Q: The target is methylated-DNA--protein-cysteine methyltransferase from Geomonas: MNLYRTTWLSPVGPLHLLADDDHLLCLAFDQNLEAILLRLNGSLARLEENPILTLACGELTEYFAGSRTTFTVPIAPKGTEFQLRAWEALRRIPYGTTVSYQAQAREVGTAGAVRATGSANGRNPIAIIVPCHRVVRSDGGIGGYAGGISVKVQLLELEACSRKS

The starting minibinder is: DRAIREFRALFRRTLRELNRASPEEYEGIIRRFFAEGLRRAREEGASEQFRRAFRTFFRRLFFEIEYRLKNARRRRRRRR

A model of the two together, with the target as the first chain:
Amino acid sequence: MNLYRTTWLSPVGPLHLLADDDHLLCLAFDQNLEAILLRLNGSLARLEENPILTLACGELTEYFAGSRTTFTVPIAPKGTEFQLRAWEALRRIPYGTTVSYQAQAREVGTAGAVRATGSANGRNPIAIIVPCHRVVRSDGGIGGYAGGISVKVQLLELEACSRKS
Amino acid sequence: DRAIREFRALFRRTLRELNRASPEEYEGIIRRFFAEGLRRAREEGASEQFRRAFRTFFRRLFFEIEYRLKNARRRRRRRR
Repeated sequence: MNLYRTTWLSPVGPLHLLADDDHLLCLAFDQNLEAILLRLNGSLARLEENPILTLACGELTEYFAGSRTTFTVPIAPKGTEFQLRAWEALRRIPYGTTVSYQAQAREVGTAGAVRATGSANGRNPIAIIVPCHRVVRSDGGIGGYAGGISVKVQLLELEACSRKS
Repeated sequence: DRAIREFRALFRRTLRELNRASPEEYEGIIRRFFAEGLRRAREEGASEQFRRAFRTFFRRLFFEIEYRLKNARRRRRRRR
């Protein structure tokens, strides 16, 4: 298995991408890059783009320009069975909308596991594409985000602005 | 449209800033342009035409930054 990585300069700060030959494995902010690289043996990755990384970066450009609402790049997030269910629930949240942590926990099938769901969201290996930024508190509070709250607000603002049609 | 003309002027100023900047300054430049574009696009009355202009200018800024970063990497790689 070959591993490739690149850093893409986004309008919300650097994004670090890791892929194998077939799937995107990681899209991370500076704050959580080290932990994710350790989990994925990303230190063995070549500092080189491959077709997956090229596709992902192109789609991210379109996303930040407000013209892309869904991603086609193949992804393979790694995690526990619970984490995978939590992240799959995230993928079903439509562009430009939000759900509560409670609603996500119900979707995962473990109502009352709100804290565990929030923890799984914080360990999301593929930010933006697996849209944990679309989960907010039931009282309307923004909640936490691995890239920082200001980035979360900017992503939500971008989606709200672009969805208005 | 006044909003589009004003944002185009901001884009032109941003390109001039980029032209004088070093690569370590590019992050700040793109972040500020994006934040200001989002702020104007969210304002009451922002038109679909403005949002299209924002997307156009933003994409152009991205291409310019990518081009400059590739050139900076080539210059460093040739040394040592």

A: All structures and binding effects discussed here are computed predictions, not measurements.

Q: Binder Phe34, in helix 2, rests against target Pro11, Val12, Phe64 and Leu158. Is p.Phe34Leu an upgrade?

A: No, a large predicted downgrade, with no reliable binding pose. The smaller leucine probably cannot span this hydrophobic patch as the ring does.

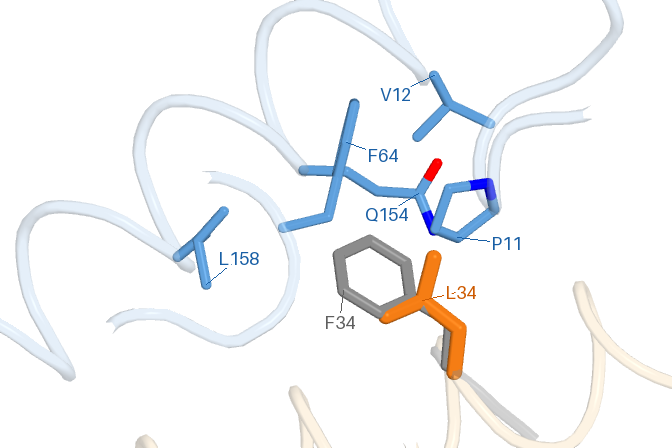
Overlaid on the parent's pose, p.Phe34Leu appears with the old side chain gray, the new one orange, and target residues including Pro11, Val12 and Phe64 blue. Only one of the repeated predictions is pictured each time, with dashes for its possible hydrogen bonds; the text follows the consensus of the predictions, so the two can differ.

Q: Binder Glu48 has no steady target contact. Might p.Phe34Met/p.Glu48Val, which also replaces that ring, be expected to bind more poorly?

A: Yes, much poorer binding is expected, and no clear pose emerges. Losing the ring is the likelier cause, though the changes are not separated.

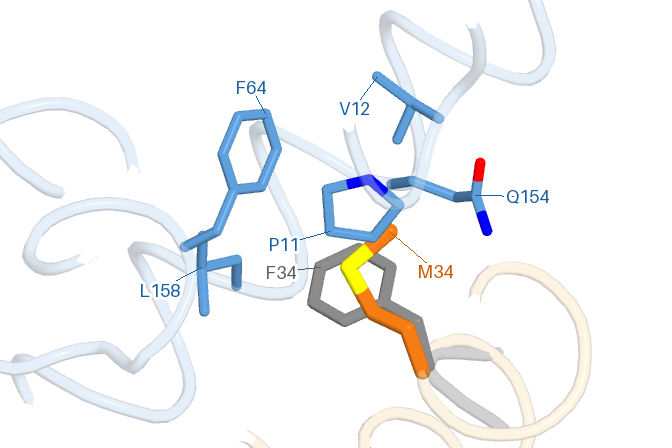
The change p.Phe34Met is overlaid on the parent's pose near target Pro11, Phe64 and Leu158.

Q: Binder Arg31 lies against target Val12 and Gly13, while binder Arg59 grazes target Thr61, Glu62, Ala65 and Ser67. Does p.Arg31Met/p.Arg59Thr retain, exceed or fall short of the parent sequence's binding?

A: It is predicted to far exceed it, and becomes the parent sequence. Met31 meets target Pro11, and Thr59 brushes target Ala65. Binder Ala46 and Phe54 gain target Cys161 and Ala65 respectively, while binder Phe62 loses Pro11. Methionine may suit the nonpolar loop better than charged arginine, but either change could be responsible.

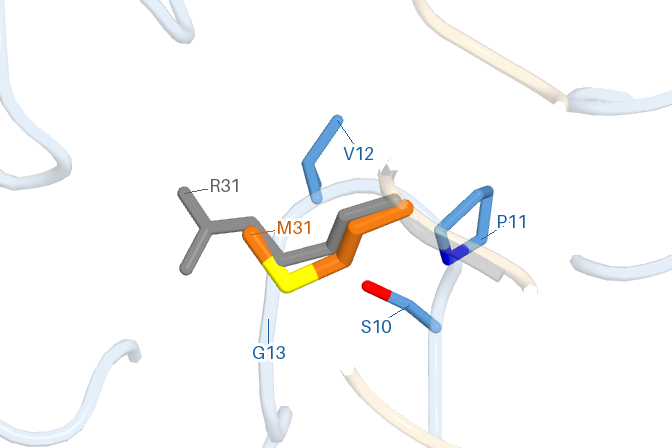
The change p.Arg31Met is shown beside target Pro11, Val12 and Gly13.

Q: Binder Ile30 and Met31 touch target Pro11, and binder Arg51 touches target Ser162. Would p.Ile30Val/p.Met31Phe/p.Arg51Lys improve, impair or maintain binding?

A: It likely impairs it severely, with no dependable pose predicted. A shorter side chain beside a bulkier one might spoil the fit around target Pro11.

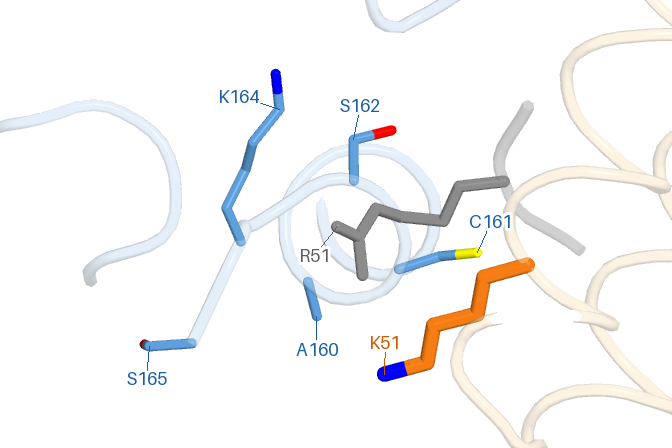
The change p.Arg51Lys is shown near target Cys161 and Ser162.

Q: Binder Ala46, in a loop, contacts target Cys161; binder Phe63 has no steady partner, and binder Glu66 skims target Trp8. Is p.Ala46Leu/p.Phe63His/p.Glu66Arg an upgrade?

A: No, a steep predicted downgrade. Leu46 keeps target Cys161, His63 has no steady contact, and Arg66 leans on target Trp8 and forms a salt bridge with target Glu49. These contacts do not explain the loss.

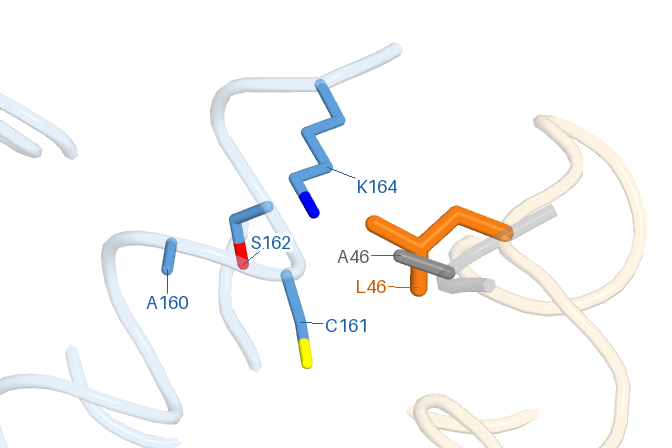
The change p.Ala46Leu is shown beside target Ala160, Cys161 and Ser162.

Q: Binder Ile30 touches target Pro11, binder Phe34 covers its hydrophobic patch plus target Gln154, and binder Arg42 forms a salt bridge with target Glu157. Might p.Ile30Thr/p.Phe34Tyr/p.Arg42Lys bind more poorly?

A: Yes, far poorer binding is expected, without a trustworthy pose. Lysine keeps the charge, but threonine and tyrosine bring hydroxyls that may be costly to bury against nonpolar surface.

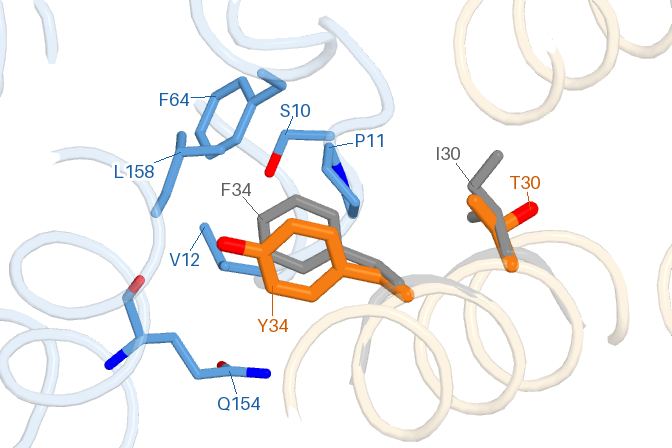
The changes p.Ile30Thr/p.Phe34Tyr are overlaid on the parent's pose near target Pro11, Val12 and Phe64.

Q: Binder Phe54, in helix 3, sits against target Ala65. Does p.Phe54Leu retain, exceed or fall short of the parent sequence's binding?

A: It falls far short in the prediction, and its placement is uncertain. Leucine is also hydrophobic, so the ring's size or shape probably matters, either against the target or in bracing the binder's helices.

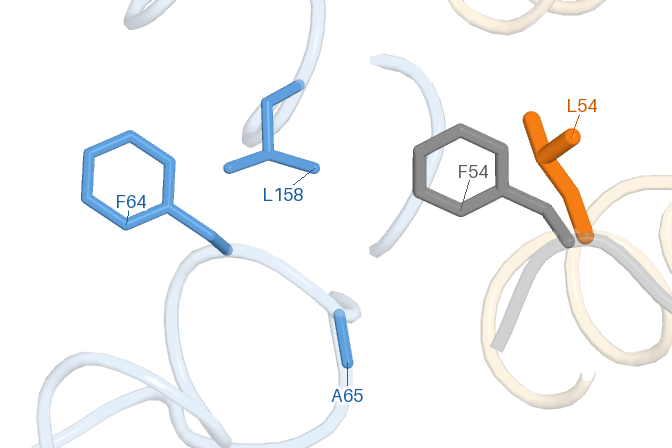
The change p.Phe54Leu is overlaid on the parent's pose beside target Phe64, Ala65 and Leu158.

Q: Binder Met31, Arg51 and Arg55 meet target Pro11, Ser162 and Ser67 respectively. Would p.Met31His/p.Arg51Ile/p.Arg55Thr improve, impair or maintain binding?

A: It is expected to impair it greatly, leaving no convincing pose. Histidine may be too polar for the proline, or the shorter replacements for arginine may not reach the serines.

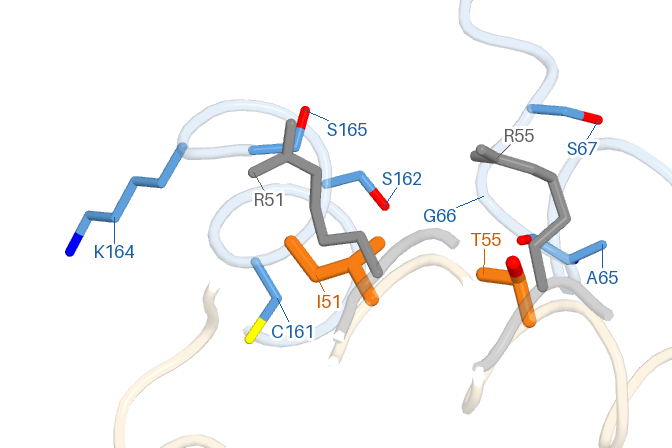
The changes p.Arg51Ile/p.Arg55Thr are shown with target Gly66, Ser67, Cys161 and Ser162.

Q: Binder Ala35 only grazes target Gln154, and binder Arg55 lies on target Ser67. Is p.Ala35Phe/p.Arg55Phe an upgrade?

A: No, a major computed downgrade, with no settled pose. A ring may crowd the space alanine occupies, or be poorly matched to the polar serine.

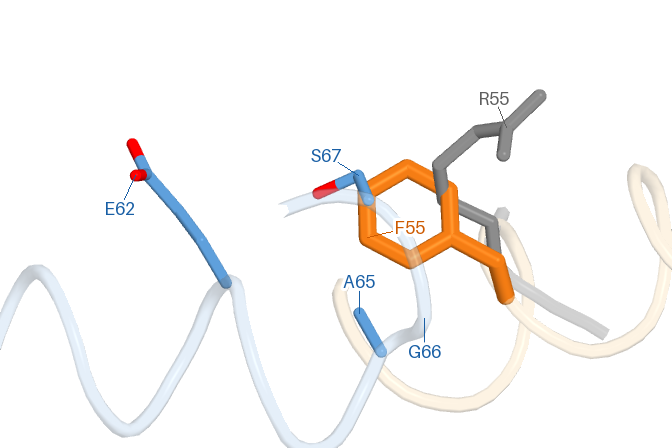
The change p.Arg55Phe is overlaid on the parent's pose near target Ala65, Gly66 and Ser67.

Q: Binder Tyr26 brushes target Leu9, and binder Leu38 nestles against target Gln154 and Leu158. Might p.Tyr26Ile/p.Leu38Tyr bind more poorly?

A: Yes, much weaker binding is expected, and the mutant cannot be placed reliably. Tyrosine may be too bulky against that target helix, though the other change could contribute.

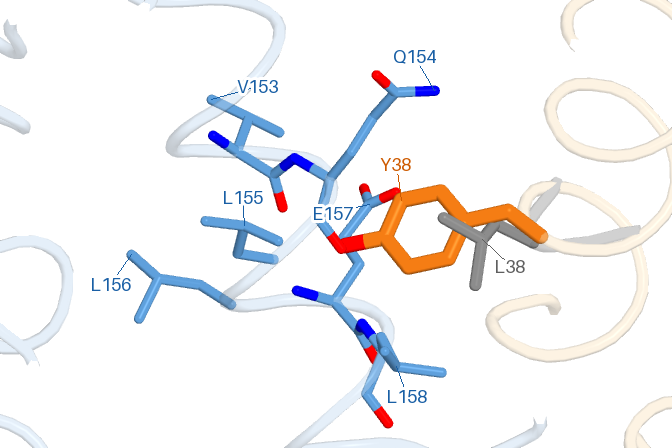
The change p.Leu38Tyr is overlaid on the parent's pose beside target Gln154, Glu157 and Leu158.

Q: Binder Phe58 contacts target Pro11, Phe64 and Ala65. Does p.Phe58Met retain, exceed or fall short of the parent sequence's binding?

A: It exceeds it in the prediction and is carried forward. Met58 keeps target Pro11 and Ala65 but gives up Phe64. Binder Leu38, Phe54 and Phe62 gain target Glu157, Leu158 and Pro11 respectively. Flexible methionine may let the surrounding side chains settle closer.

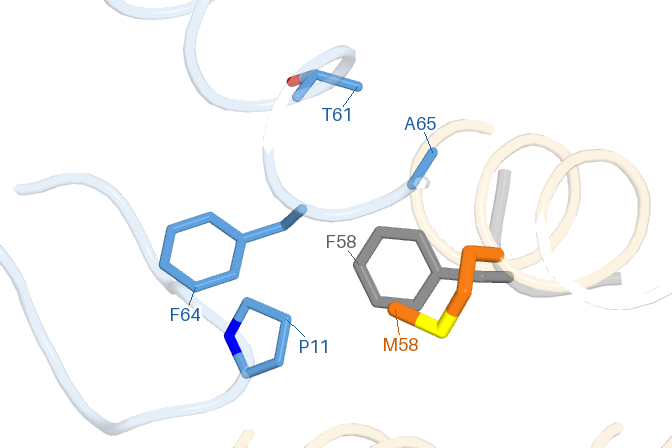
The change p.Phe58Met is shown with target Pro11, Thr61, Phe64 and Ala65.

Q: Binder Phe34 still touches target Pro11, Val12, Phe64, Gln154 and Leu158. Would p.Phe34Val improve, impair or maintain binding?

A: It likely impairs it badly, with no credible pose predicted. Short, branched valine presumably leaves much of the ring's space empty, consistent with the leucine mutant.

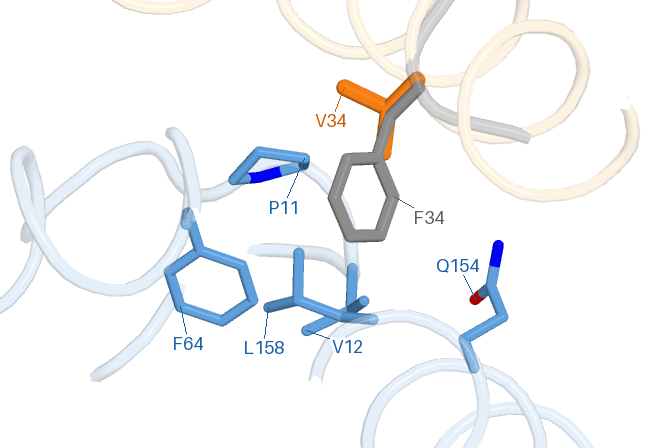
The change p.Phe34Val is overlaid on the parent's pose near target Pro11, Phe64 and Leu158.

Q: Binder Glu27 rests on target Leu9 and Pro14, while binder Glu66 and Lys70 have no steady target contact. Is p.Glu27Leu/p.Glu66Gln/p.Lys70Arg an upgrade?

A: Yes, a predicted upgrade, and the new parent sequence. Leu27 keeps target Leu9 and Pro14 and adds Gly13, which binder Met31 now reaches too. Gln66 skims target Trp8, and Arg70 has no steady partner. Leucine plausibly suits this nonpolar surface better than a carboxylate, but its effect is not isolated.

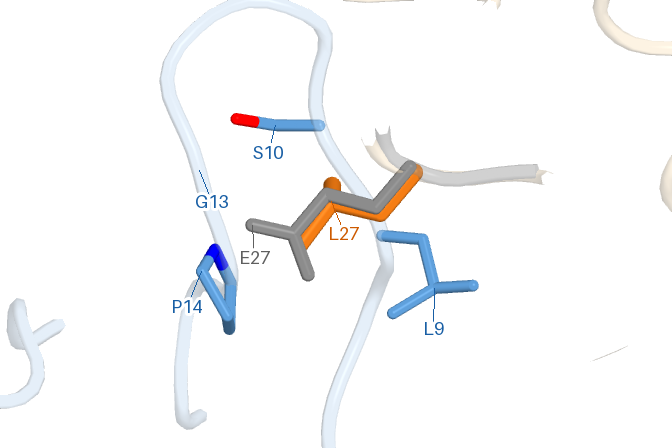
The change p.Glu27Leu is shown beside target Leu9, Gly13 and Pro14.

Q: Binder Leu27 now touches target Leu9, Gly13 and Pro14; binder Met31, target Pro11 and Gly13; and binder Phe54, target Ala65 and Leu158. Might p.Leu27Ile/p.Met31Trp/p.Phe54Leu bind more poorly?

A: Yes, far poorer binding is expected, with no well-defined pose. Since p.Phe54Leu alone harms an earlier parent, it may suffice here, though bulky tryptophan could also crowd the target loop.

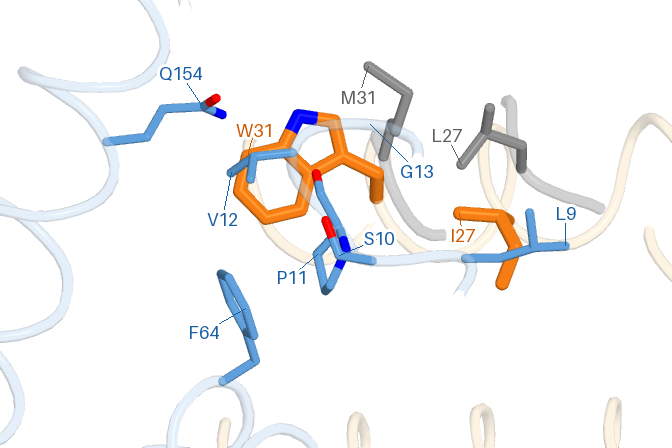
The changes p.Leu27Ile/p.Met31Trp are overlaid on the parent's pose near target Leu9, Pro11 and Gly13.

Q: Binder Ile30 contacts target Pro11, and binder Arg55 lies along target Gly66 and Ser67. Does p.Ile30Leu/p.Arg55Ala retain, exceed or fall short of the parent sequence's binding?

A: It is predicted to fall far short. Leu30 touches target Ser10 and Pro11, and Ala55 meets target Ala65 instead of the loop. Binder Leu69 gains target Leu9, but binder Leu27 loses it, and binder Met31 loses target Gly13. Altered branching may shift helix 2, or arginine's reach may be missed.

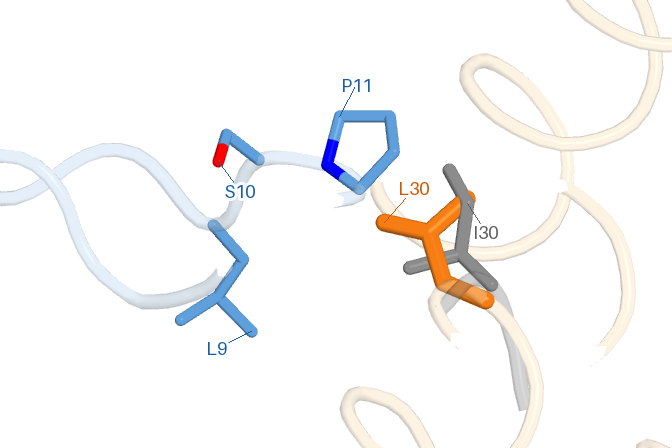
The change p.Ile30Leu is shown with target Leu9, Ser10 and Pro11.

Q: Which design is best overall?

A: The one carrying p.Glu27Leu/p.Arg31Met/p.Phe58Met/p.Arg59Thr/p.Glu66Gln/p.Lys70Arg. It has a confidently modelled interface and is predicted to bind far better than the start.

Its sequence is: DRAIREFRALFRRTLRELNRASPEEYLGIIMRFFAEGLRRAREEGASEQFRRAFRTFMTRLFFEIQYRLRNARRRRRRRR

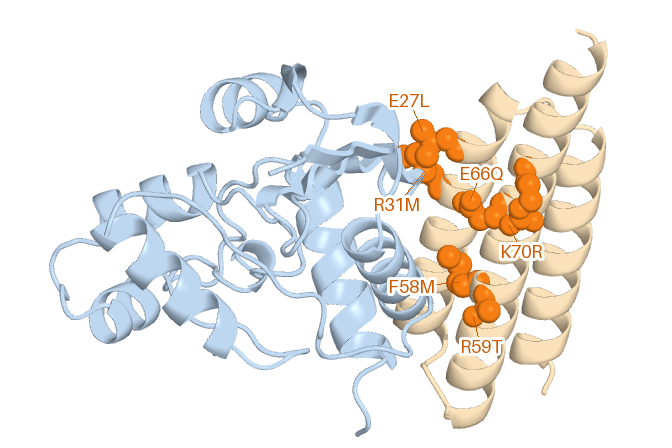
The whole complex shows the target in pale blue and the binder in pale orange, with side chains that differ from the start as orange spheres.

Q: What does this target want from a binder?

A: The predictions favor a closely fitted hydrophobic face over target Leu9 to Pro14, Phe64, Ala65 and Leu158. On the binder, that means phenylalanine at 34 and 54 and flexible methionine at 58, each supported by a single change. Around them, they favor medium-sized nonpolar Leu27, Ile30, Met31 and Leu38, though that evidence comes from combined changes. Binder Phe62 extends the face to target Trp8.

At the edges, the favored design keeps small Ala41 and Ala46 against target Cys161, binder Arg42 paired with target Glu157, and the long binder Arg51 and Arg55 reaching target Ser162 and Ser67.

The predictions argue against shrinking binder Phe34 or Phe54. Less certainly, they disfavor aromatic replacements at binder positions 31, 35 and 38, hydroxyls at 30 and 34, and short side chains at 55.